# Stepwise mutation of a minibinder against a YCII-related domain

The target was a YCII-related domain-containing protein from Sphingomonas.

Target sequence: MCVVVLTYVPDLSAVDAVLDLHLEWLRRQYAEGRVLASGRRSPRTGGVLICRGEKDTIDRLVATDPFVTSGVATADVISFTASMVAPGLTGLVG

Starting minibinder sequence: SPKYDFSGLSFEERERIRKNARGRISEAEGIIAKKKLPDSERKQYEKKIRTLERVLFDLRAAQ

This is the structural model for those sequences.
């Protein structure tokens, strides 16, 4: 599994101009089972994605995110093995 | 040189960003024109406009 940390550029209006494209990309990733959860960071400095996949696969996936391709955000991909999960998430155990 | 690189996006994707940016500029200009704002709030809208104008400029630099 991977945690993706997105970090925005300081100019949030530029991020907002790309946001609709990012959300469409994100909905596709949910539909394909690659993104399991996501949210905005607090304060509004970026976002976090919880992804299913190997680091190399998720690195290539996030490189297609309109936020990353346009340069309004950067992505840090942290891989981990889900050794323990909450009830209802047993399919995530690696 | 551009601040943002939109050349990796499709024509349709760039057009959607352009339309969004133009709409947000128009909204911000309308707010500044119609309201007496505190200086700090007016400066925030003016910064949004400058940023979005840069986005439009960089979109023209992309094919």
């Amino acid at each position: 599994m991977c945690v993706v940390v997105l970090t925005y550029v300081p100019d949030l209006s530029a991020v907002d101009a790309v946001l609709d494209l990012h959300l469409e990309w994100l909905r596709r990733q949910y539909a394909e089972g690659r993104v399991l959860a996501s949210g905005r960071r607090s304060p509004r400095t970026g976002g976090v994605l919880i992804c299913r996949g190997e680091k190399d696969t998720i690195d290539r996936l996030v490189a297609t995110d309109p936020f990353v391709t346009s340069g309004v955000a950067t992505a840090d991909v942290i891989s981990f093995t889900a050794s323990m999960v909450a009830p209802g998430l047993t399919g995530l155990v690696g | 040189s551009p601040k943002y690189d939109f050349s990796g996006l499709s024509f349709e994707e760039r057009e959607r960003i352009r339309k969004n940016a133009r709409g947000r500029i128009s909204e911000a200009e309308g707010i500044i024109a119609k309201k007496k704002l505190p200086d700090s709030e007016r400066k925030q809208y003016e910064k949004k406009i400058r940023t979005l104008e840069r986005v439009l400029f960089d979109l023209r630099a992309a094919q």

Every structure and binding outcome described here was predicted by computation rather than measured.

## Round 1: L52V

In the model, L52V weakened the interface. Leu52, in helix 2 of the binder, had rested against the target's Ser13, whereas valine only grazed it. Valine is one carbon shorter and probably lacked the reach for this contact. The starting design remained the parent sequence, the one on which the next mutations were made.

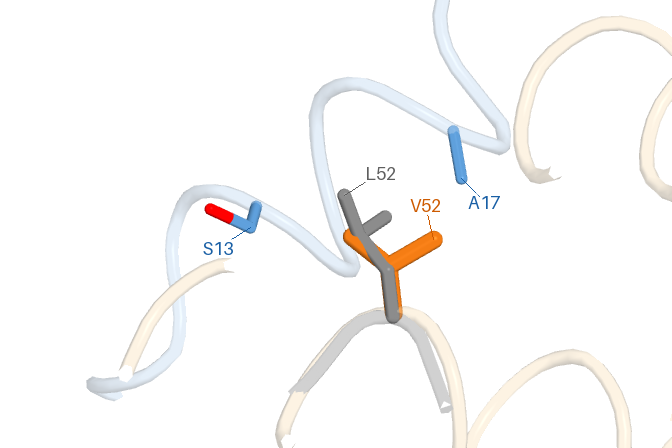
L52V beside target Ser13 and Ala17, with the old side chain in gray, the new one in orange and target residues in blue. Dashes in these pictures mark polar contacts in a single prediction; the text goes by what most predictions agree on, which may be fewer bonds.

## Round 2: Y4Q and K48D

With Y4Q and K48D, the predicted interface was far worse than that of the parent sequence. Tyr4, in the binder's N-terminal loop, had hydrogen-bonded to target Asp11 and lain against Ala14 and Val72; glutamine kept only the Val72 contact. In helix 2, Asp48 met target Ser13 more fully than lysine had.

The salt bridge to target Asp11 passed from binder Lys3 to Lys47, binder Pro2 reached target Val9, and binder Thr51 left target Ser13. Losing tyrosine's ring and hydroxyl was a plausible cause, although neither mutation was tested alone.

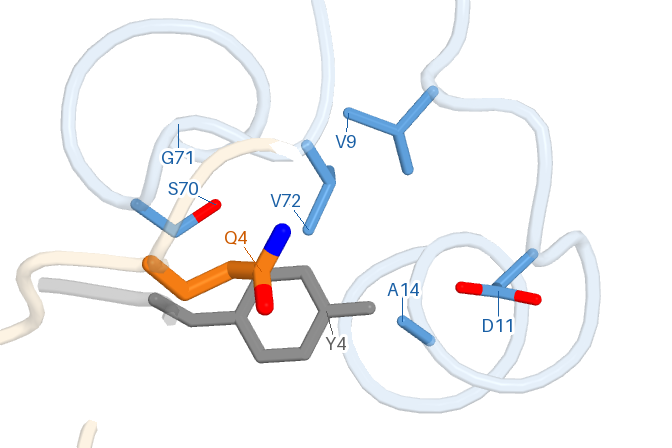
Y4Q among target Val9, Asp11, Ala14, Ser70, Gly71 and Val72.

## Round 3: L9D and E13W

Together, L9D and E13W were expected to weaken binding greatly. The binder's loop residue Leu9 had brushed target Leu21, Pro66 and Thr69, while Glu13 in helix 1 leaned on that same leucine. The mutant could not be placed reliably on the target. A charge beside a largely nonpolar patch, a bulky indole, or both may have been responsible.

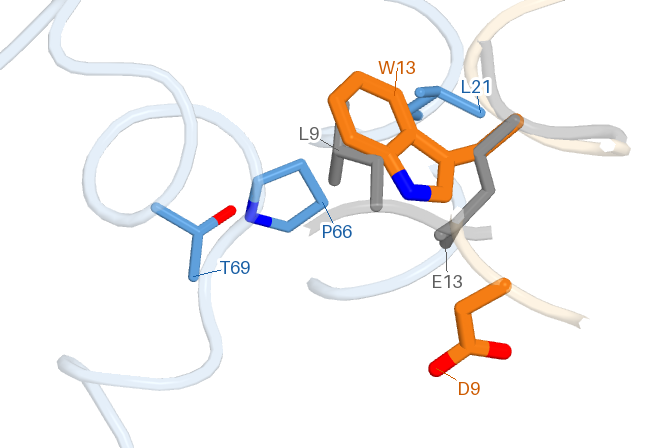
L9D and E13W laid onto the earlier design's pose, near target Leu21, Pro66 and Thr69.

## Round 4: L9I

The L9I mutant was predicted to bind less avidly than the parent sequence. Of leucine's light contacts with target Leu21, Pro66 and Thr69, isoleucine retained only the last. The two side chains are equal in size but branch at different carbons, which suggested that shape mattered here as well as hydrophobicity.

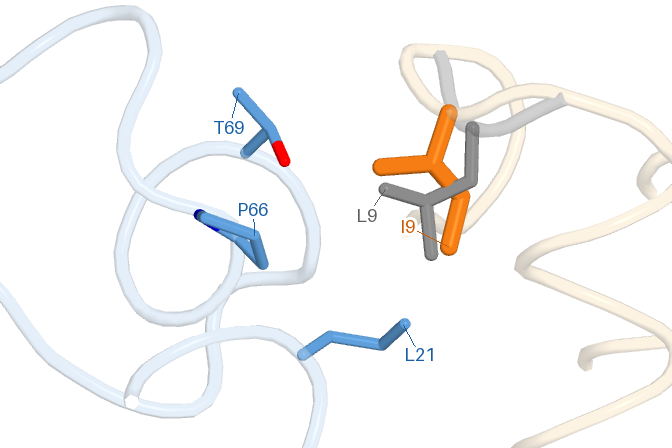
L9I with target Leu21, Pro66 and Thr69.

## Round 5: E13T

Modelling indicated that E13T severely weakened the interface. Binder Glu13 had lain against target Leu21, and with threonine no dependable binding arrangement emerged. Threonine is shorter, and its β-branch suits helices poorly, so it may have disturbed this part of helix 1.

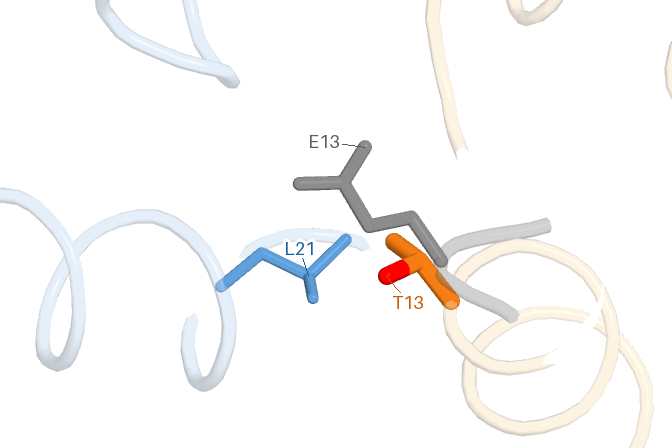
E13T next to target Leu21.

## Round 6: F11K

The computed interface for F11K was better than that of the parent sequence. Neither phenylalanine nor lysine at this helix 1 position touched the target consistently, so contacts did not explain the gain. Lysine may simply have suited a solvent-facing site better. The mutant became the parent sequence.

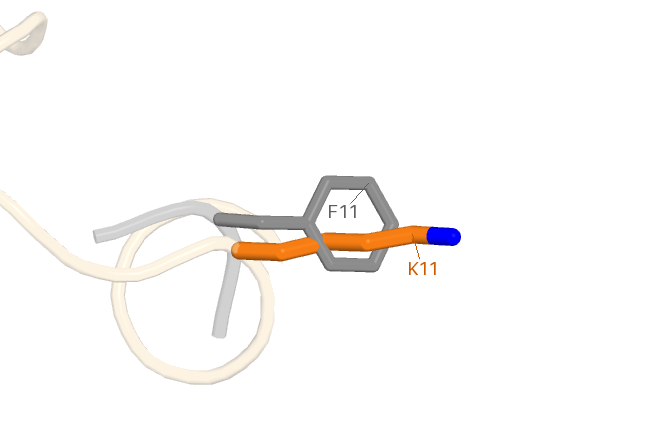
F11K, with no target residue near enough to be drawn.

## Round 7: K3R, I17L, N20D and T51L

The combination of K3R, I17L, N20D and T51L was expected to impair binding sharply. In the parent sequence, Lys3 formed a salt bridge with target Asp11, Ile17 covered target Ala17 and Leu21, Asn20 skimmed target Asp16 and Ala17, and Thr51 fitted against target Asp11, Ser13 and Ala14.

The mutant had no trustworthy placement. Its Asp20 might have repelled target Asp16, but the four effects could not be separated.

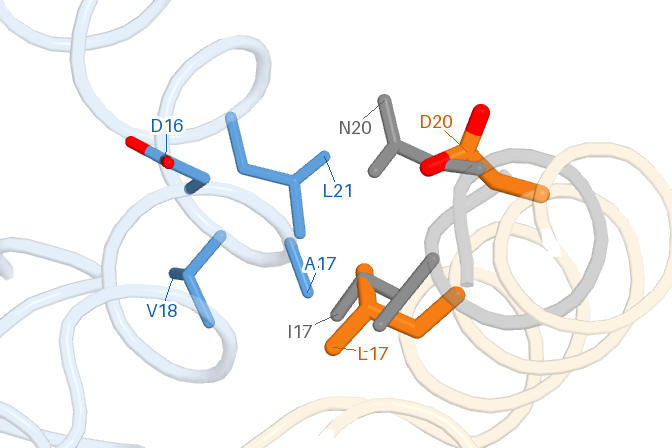
I17L and N20D facing target Asp16, Ala17, Val18 and Leu21.

## Round 8: N20S

The N20S mutant was predicted to bind about as avidly as the parent sequence. Serine, like asparagine, made only glancing contact from helix 1 with target Asp16 and Ala17, so either small polar residue seemed acceptable. New contacts from binder Ile17 to target Val18 and binder Arg24 to target Asp16 brought no clear benefit, and the mutation was not adopted in this round.

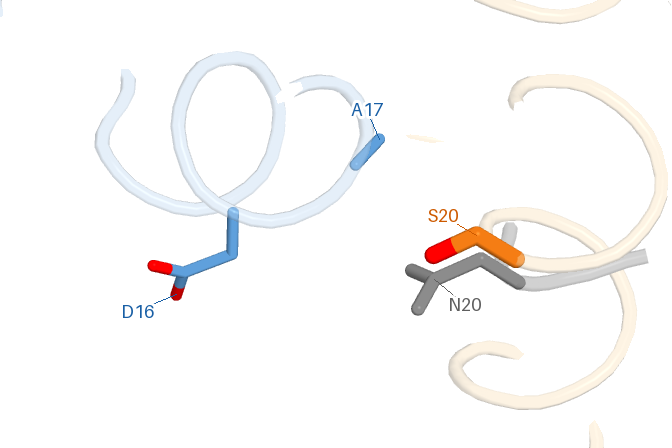
N20S beside target Asp16 and Ala17.

## Round 9: D5N

According to the model, D5N strengthened the interface. Both residues at this loop position made the same backbone-to-backbone hydrogen bond with target Ser70, leaving the gain unexplained by contacts. Removing a negative charge may have helped against a site bearing several acidic residues. D5N joined F11K in the parent sequence.

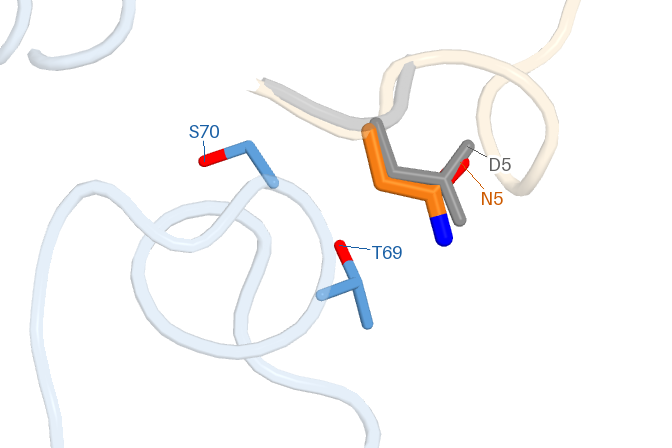
D5N alongside target Thr69 and Ser70.

## Round 10: R16Q, I17E, T51H and L52Y

With R16Q, I17E, T51H and L52Y, the predicted interface fell far below that of the parent sequence. No reliable complex was obtained. Binder Arg16 had touched target Leu21 and formed a salt bridge with target Glu24, which neutral glutamine could not reproduce. I17E put a charge where isoleucine had met target Ala17 and Leu21, and the two helix 2 mutations introduced rings near target Ser13. Any of these could have contributed.

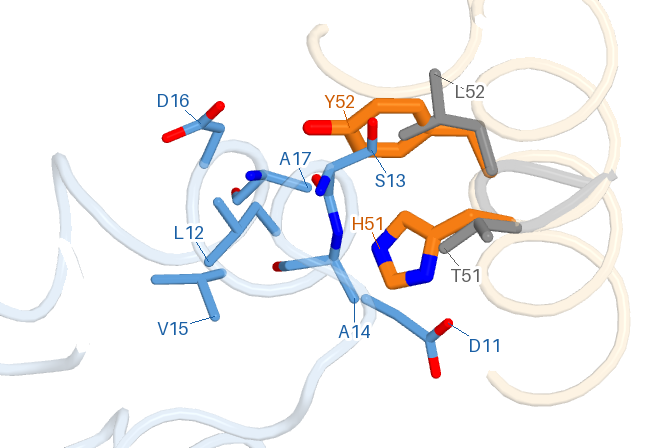
T51H and L52Y laid onto the earlier design's pose, along target residues Asp11 to Ala17.

## Round 11: G8K, I17V, N20S and S26A

As a group, G8K, I17V, N20S and S26A were expected to improve binding. In the loop, Lys8 reached target Thr69, where glycine had made no lasting contact. In helix 1, Val17 preserved the contacts with target Ala17 and Leu21, Ser20 settled against Ala17, and position 26 stayed out of the interface.

Binder Leu9 also engaged target Leu21 and binder Arg24 met target Asp16, although binder Glu13 came near the like charge of target Glu24. Smaller side chains at 17 and 20 may have let the helix sit more snugly, but N20S alone had been neutral and no single mutation could be credited. All four were carried forward.

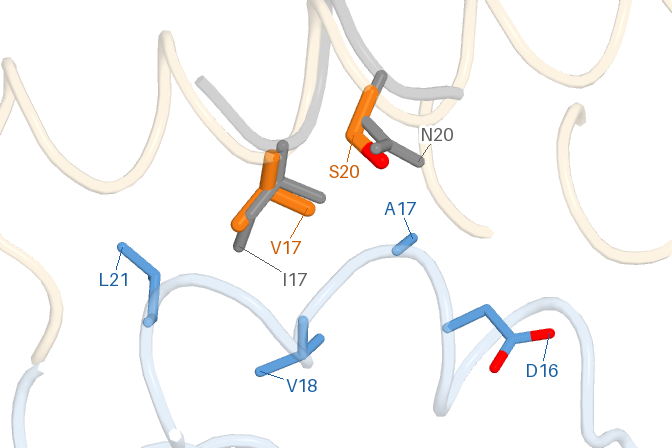
I17V and N20S opposite target Asp16, Ala17, Val18 and Leu21.

## Round 12: T51V

The T51V mutant was predicted to bind much as the parent sequence did. Valine, nearly identical to threonine in shape, kept the helix 2 contacts with target Asp11, Ser13 and Ala14. The position therefore seemed to depend on fit more than on the hydroxyl group. Thr51 was retained.

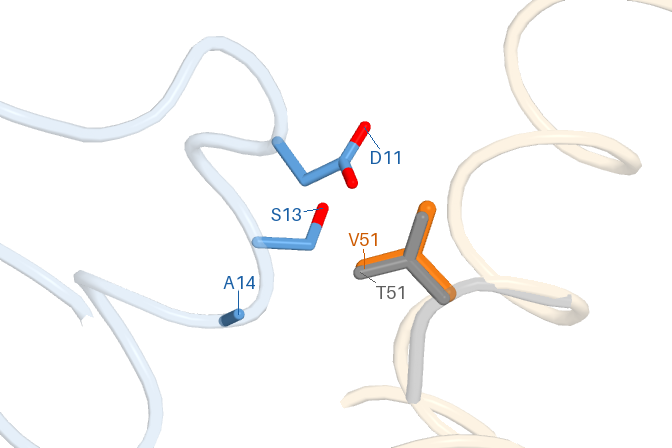
T51V against target Asp11, Ser13 and Ala14.

## Round 13: N5W, F6H, S20F and T51R

In the model, N5W, F6H, S20F and T51R greatly weakened the interface. The binder shifted, and positions 5 and 6 both let go of target Ser70, with Trp5 moving to target Ala14 and Ala17. Phe20 lay on target Asp20 and Glu24 instead of Ala17. Arg51 touched target Leu12 and Ser13 and paired with Asp16, but approached the target's positive Arg44.

Binder Lys3 lost its salt bridge, and binder Tyr4 left target Ala14. The added bulk probably displaced the binder, and the new contacts did not compensate.

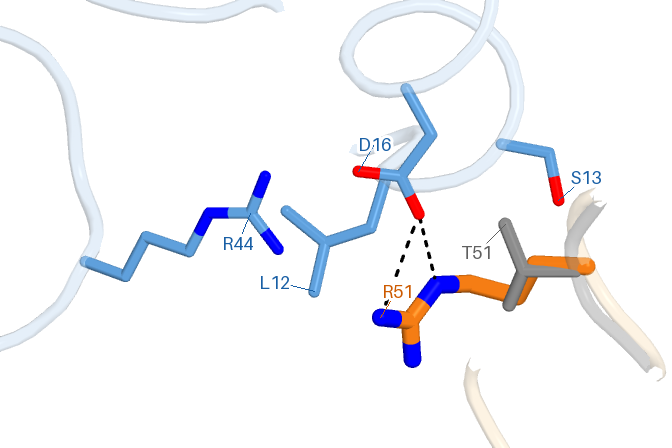
T51R with target Leu12, Ser13, Asp16 and Arg44, the old binder laid onto the new pose.

## Round 14: S20M and L52R

The computed interface for S20M with L52R was much poorer than that of the parent sequence. Binder Ser20 and Leu52 had rested on target Ala17 and Ser13, respectively, and the mutant's position on the target was uncertain. Such small target residues allow helices to approach closely, perhaps leaving too little room for one or both longer side chains.

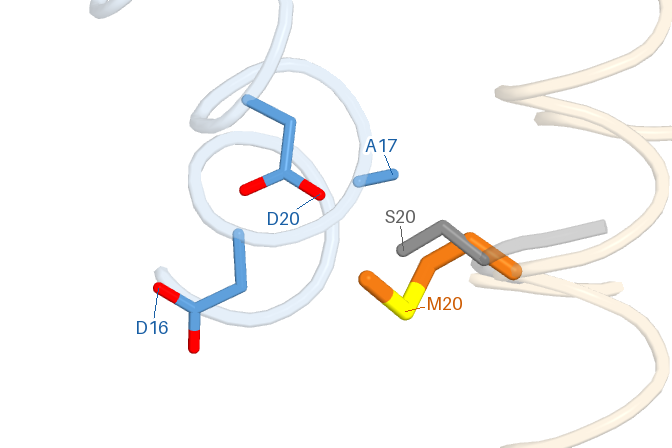
S20M near target Asp16, Ala17 and Asp20.

## Round 15: F6Y

F6Y was expected to weaken binding severely. The ring in the binder's loop still lay against target Ser70, binder Val17 gained a contact with target Val18, and binder Glu13 was no longer close to target Glu24. None of this accounted for the loss. One possibility was that the added hydroxyl became partly buried without a hydrogen-bonding partner.

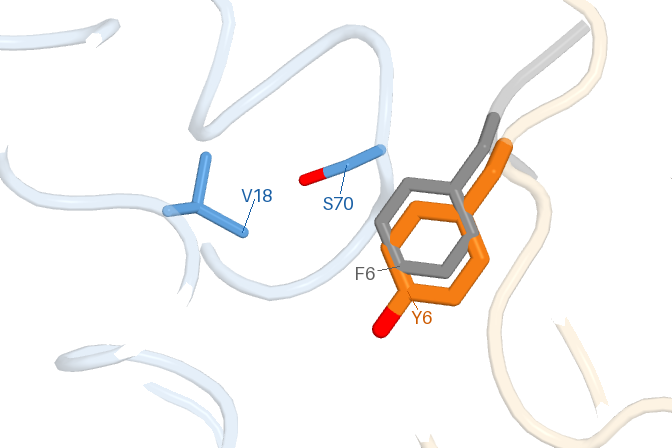
F6Y with target Val18 and Ser70.

## Round 16: E13T

The E13T mutant, now made from the updated parent sequence, was predicted to bind far less avidly. Threonine still touched target Leu21 and removed the like-charge pairing with target Glu24. Binder Arg24 gained a hydrogen bond to the backbone of target Asp16, while binder Ser20 left target Ala17. These modest changes hardly explained so large a loss; as in round 5, threonine may have suited the helix poorly.

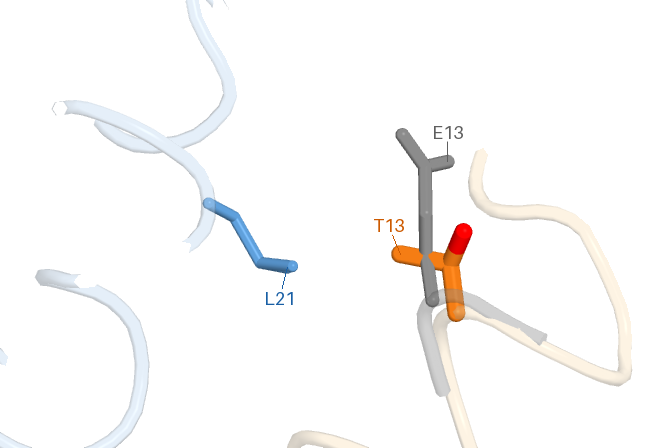
E13T beside target Leu21.

## Round 17: R16L and K48L

Modelling indicated that R16L with K48L weakened the interface. Leucine at binder position 16 gave up the salt bridge to target Glu24 and scarcely reached Leu21. Leu48 engaged target Ser13 more fully, adding a backbone hydrogen bond, but binder Thr51 and Ser20 lost their respective contacts with target Ser13 and Ala17. The loss of arginine probably outweighed any benefit in helix 2, though the two mutations were not separated.

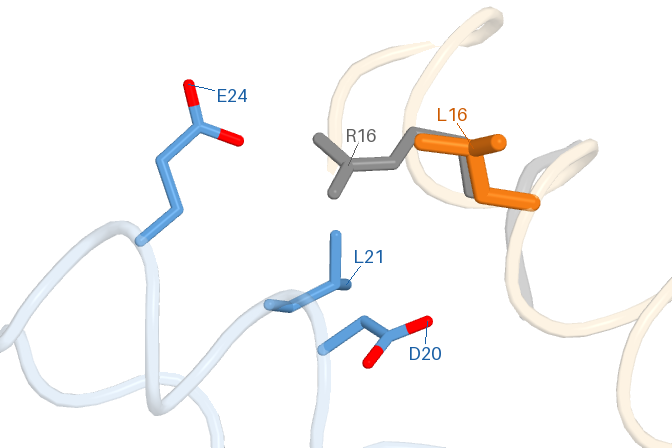
R16L facing target Asp20, Leu21 and Glu24.

## Round 18: S7T and F57K

With S7T and F57K, the predicted interface was better than that of the parent sequence. Neither position 7 in the loop nor position 57 in helix 2 held a steady contact with the target, before or after, so any effect was presumably indirect. F57K echoed F11K in replacing a noncontacting phenylalanine with lysine, but its share of the gain was unknown. Both mutations were kept.

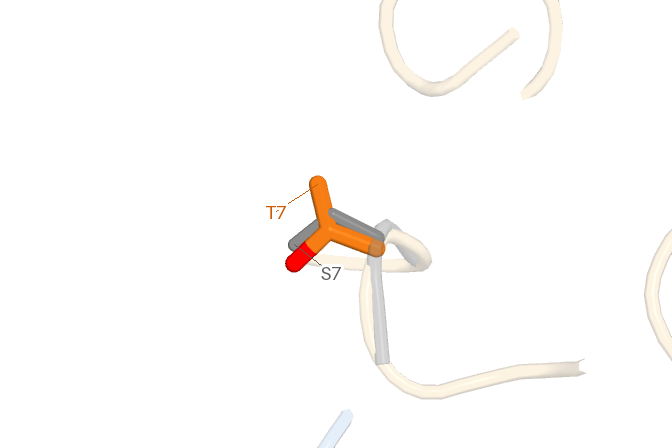
S7T, with no target residue close enough to appear.

## Round 19: N5Q

N5Q was expected to weaken binding. The backbone hydrogen bond to target Ser70 persisted, and binder Leu9 and Val17 even gained contacts with target Pro66 and Val18, so contacts did not explain the result. Glutamine is also neutral, suggesting that asparagine's advantage involved its length or its preferred loop conformations. Asn5 was retained.

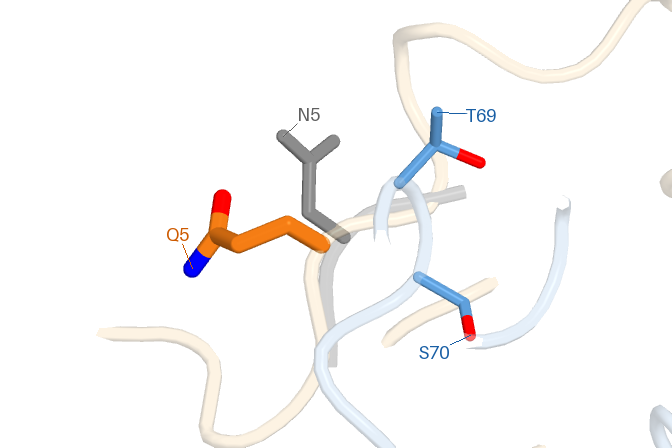
N5Q alongside target Thr69 and Ser70.

## The final design

The best design was that of round 18, carrying D5N, S7T, G8K, F11K, I17V, N20S, S26A and F57K. Its interface was modelled with confidence and predicted to be far better than that of the starting design.

Final sequence: SPKYNFTKLSKEERERVRKSARGRIAEAEGIIAKKKLPDSERKQYEKKIRTLERVLKDLRAAQ

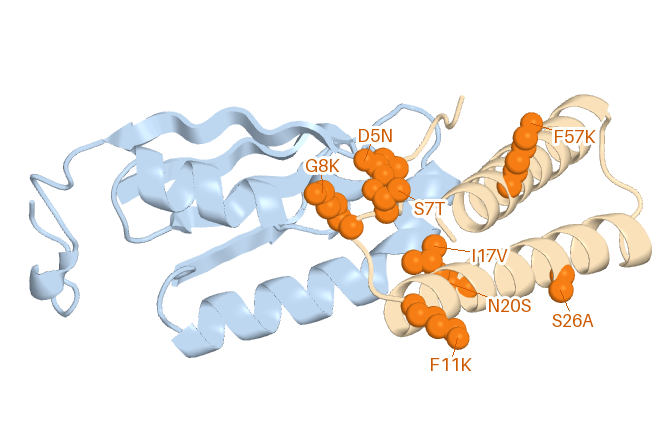
The whole final complex, with the target in pale blue, the binder in pale orange and side chains that differ from the start as orange spheres.

## What the target wants from a binder

In the binder's loop, the predictions favored designs with Lys3 and Tyr4 engaging target Asp11, the tyrosine also covering Ala14 and Val72. Beside target Ser70, they preferred asparagine at position 5 and phenylalanine at 6. Lys8 reached target Thr69, and leucine was the best residue tried at 9.

In helix 1, the favored arrangement surrounded target Leu21 with Glu13, Arg16 and a compact hydrophobic residue at 17, with the arginine bridging to target Glu24. A small polar residue at 20 suited target Ala17, and Arg24 lay against target Asp16. In helix 2, threonine or valine at 51, leucine at 52, Lys48 and Val55 covered the target surface around Ser13 and Ala14. Away from the interface, lysine was favored over phenylalanine at 11 and, together with S7T, at 57.

The predictions argued against tyrosine at 6 and against the β-branched replacements tried at 9, 13 and 52. Less certainly, because the evidence came from combined mutations, they disfavored acidic residues at 9, 17 or 20, bulky replacements at 20, 51 or 52, and the loss of Tyr4 or Arg16.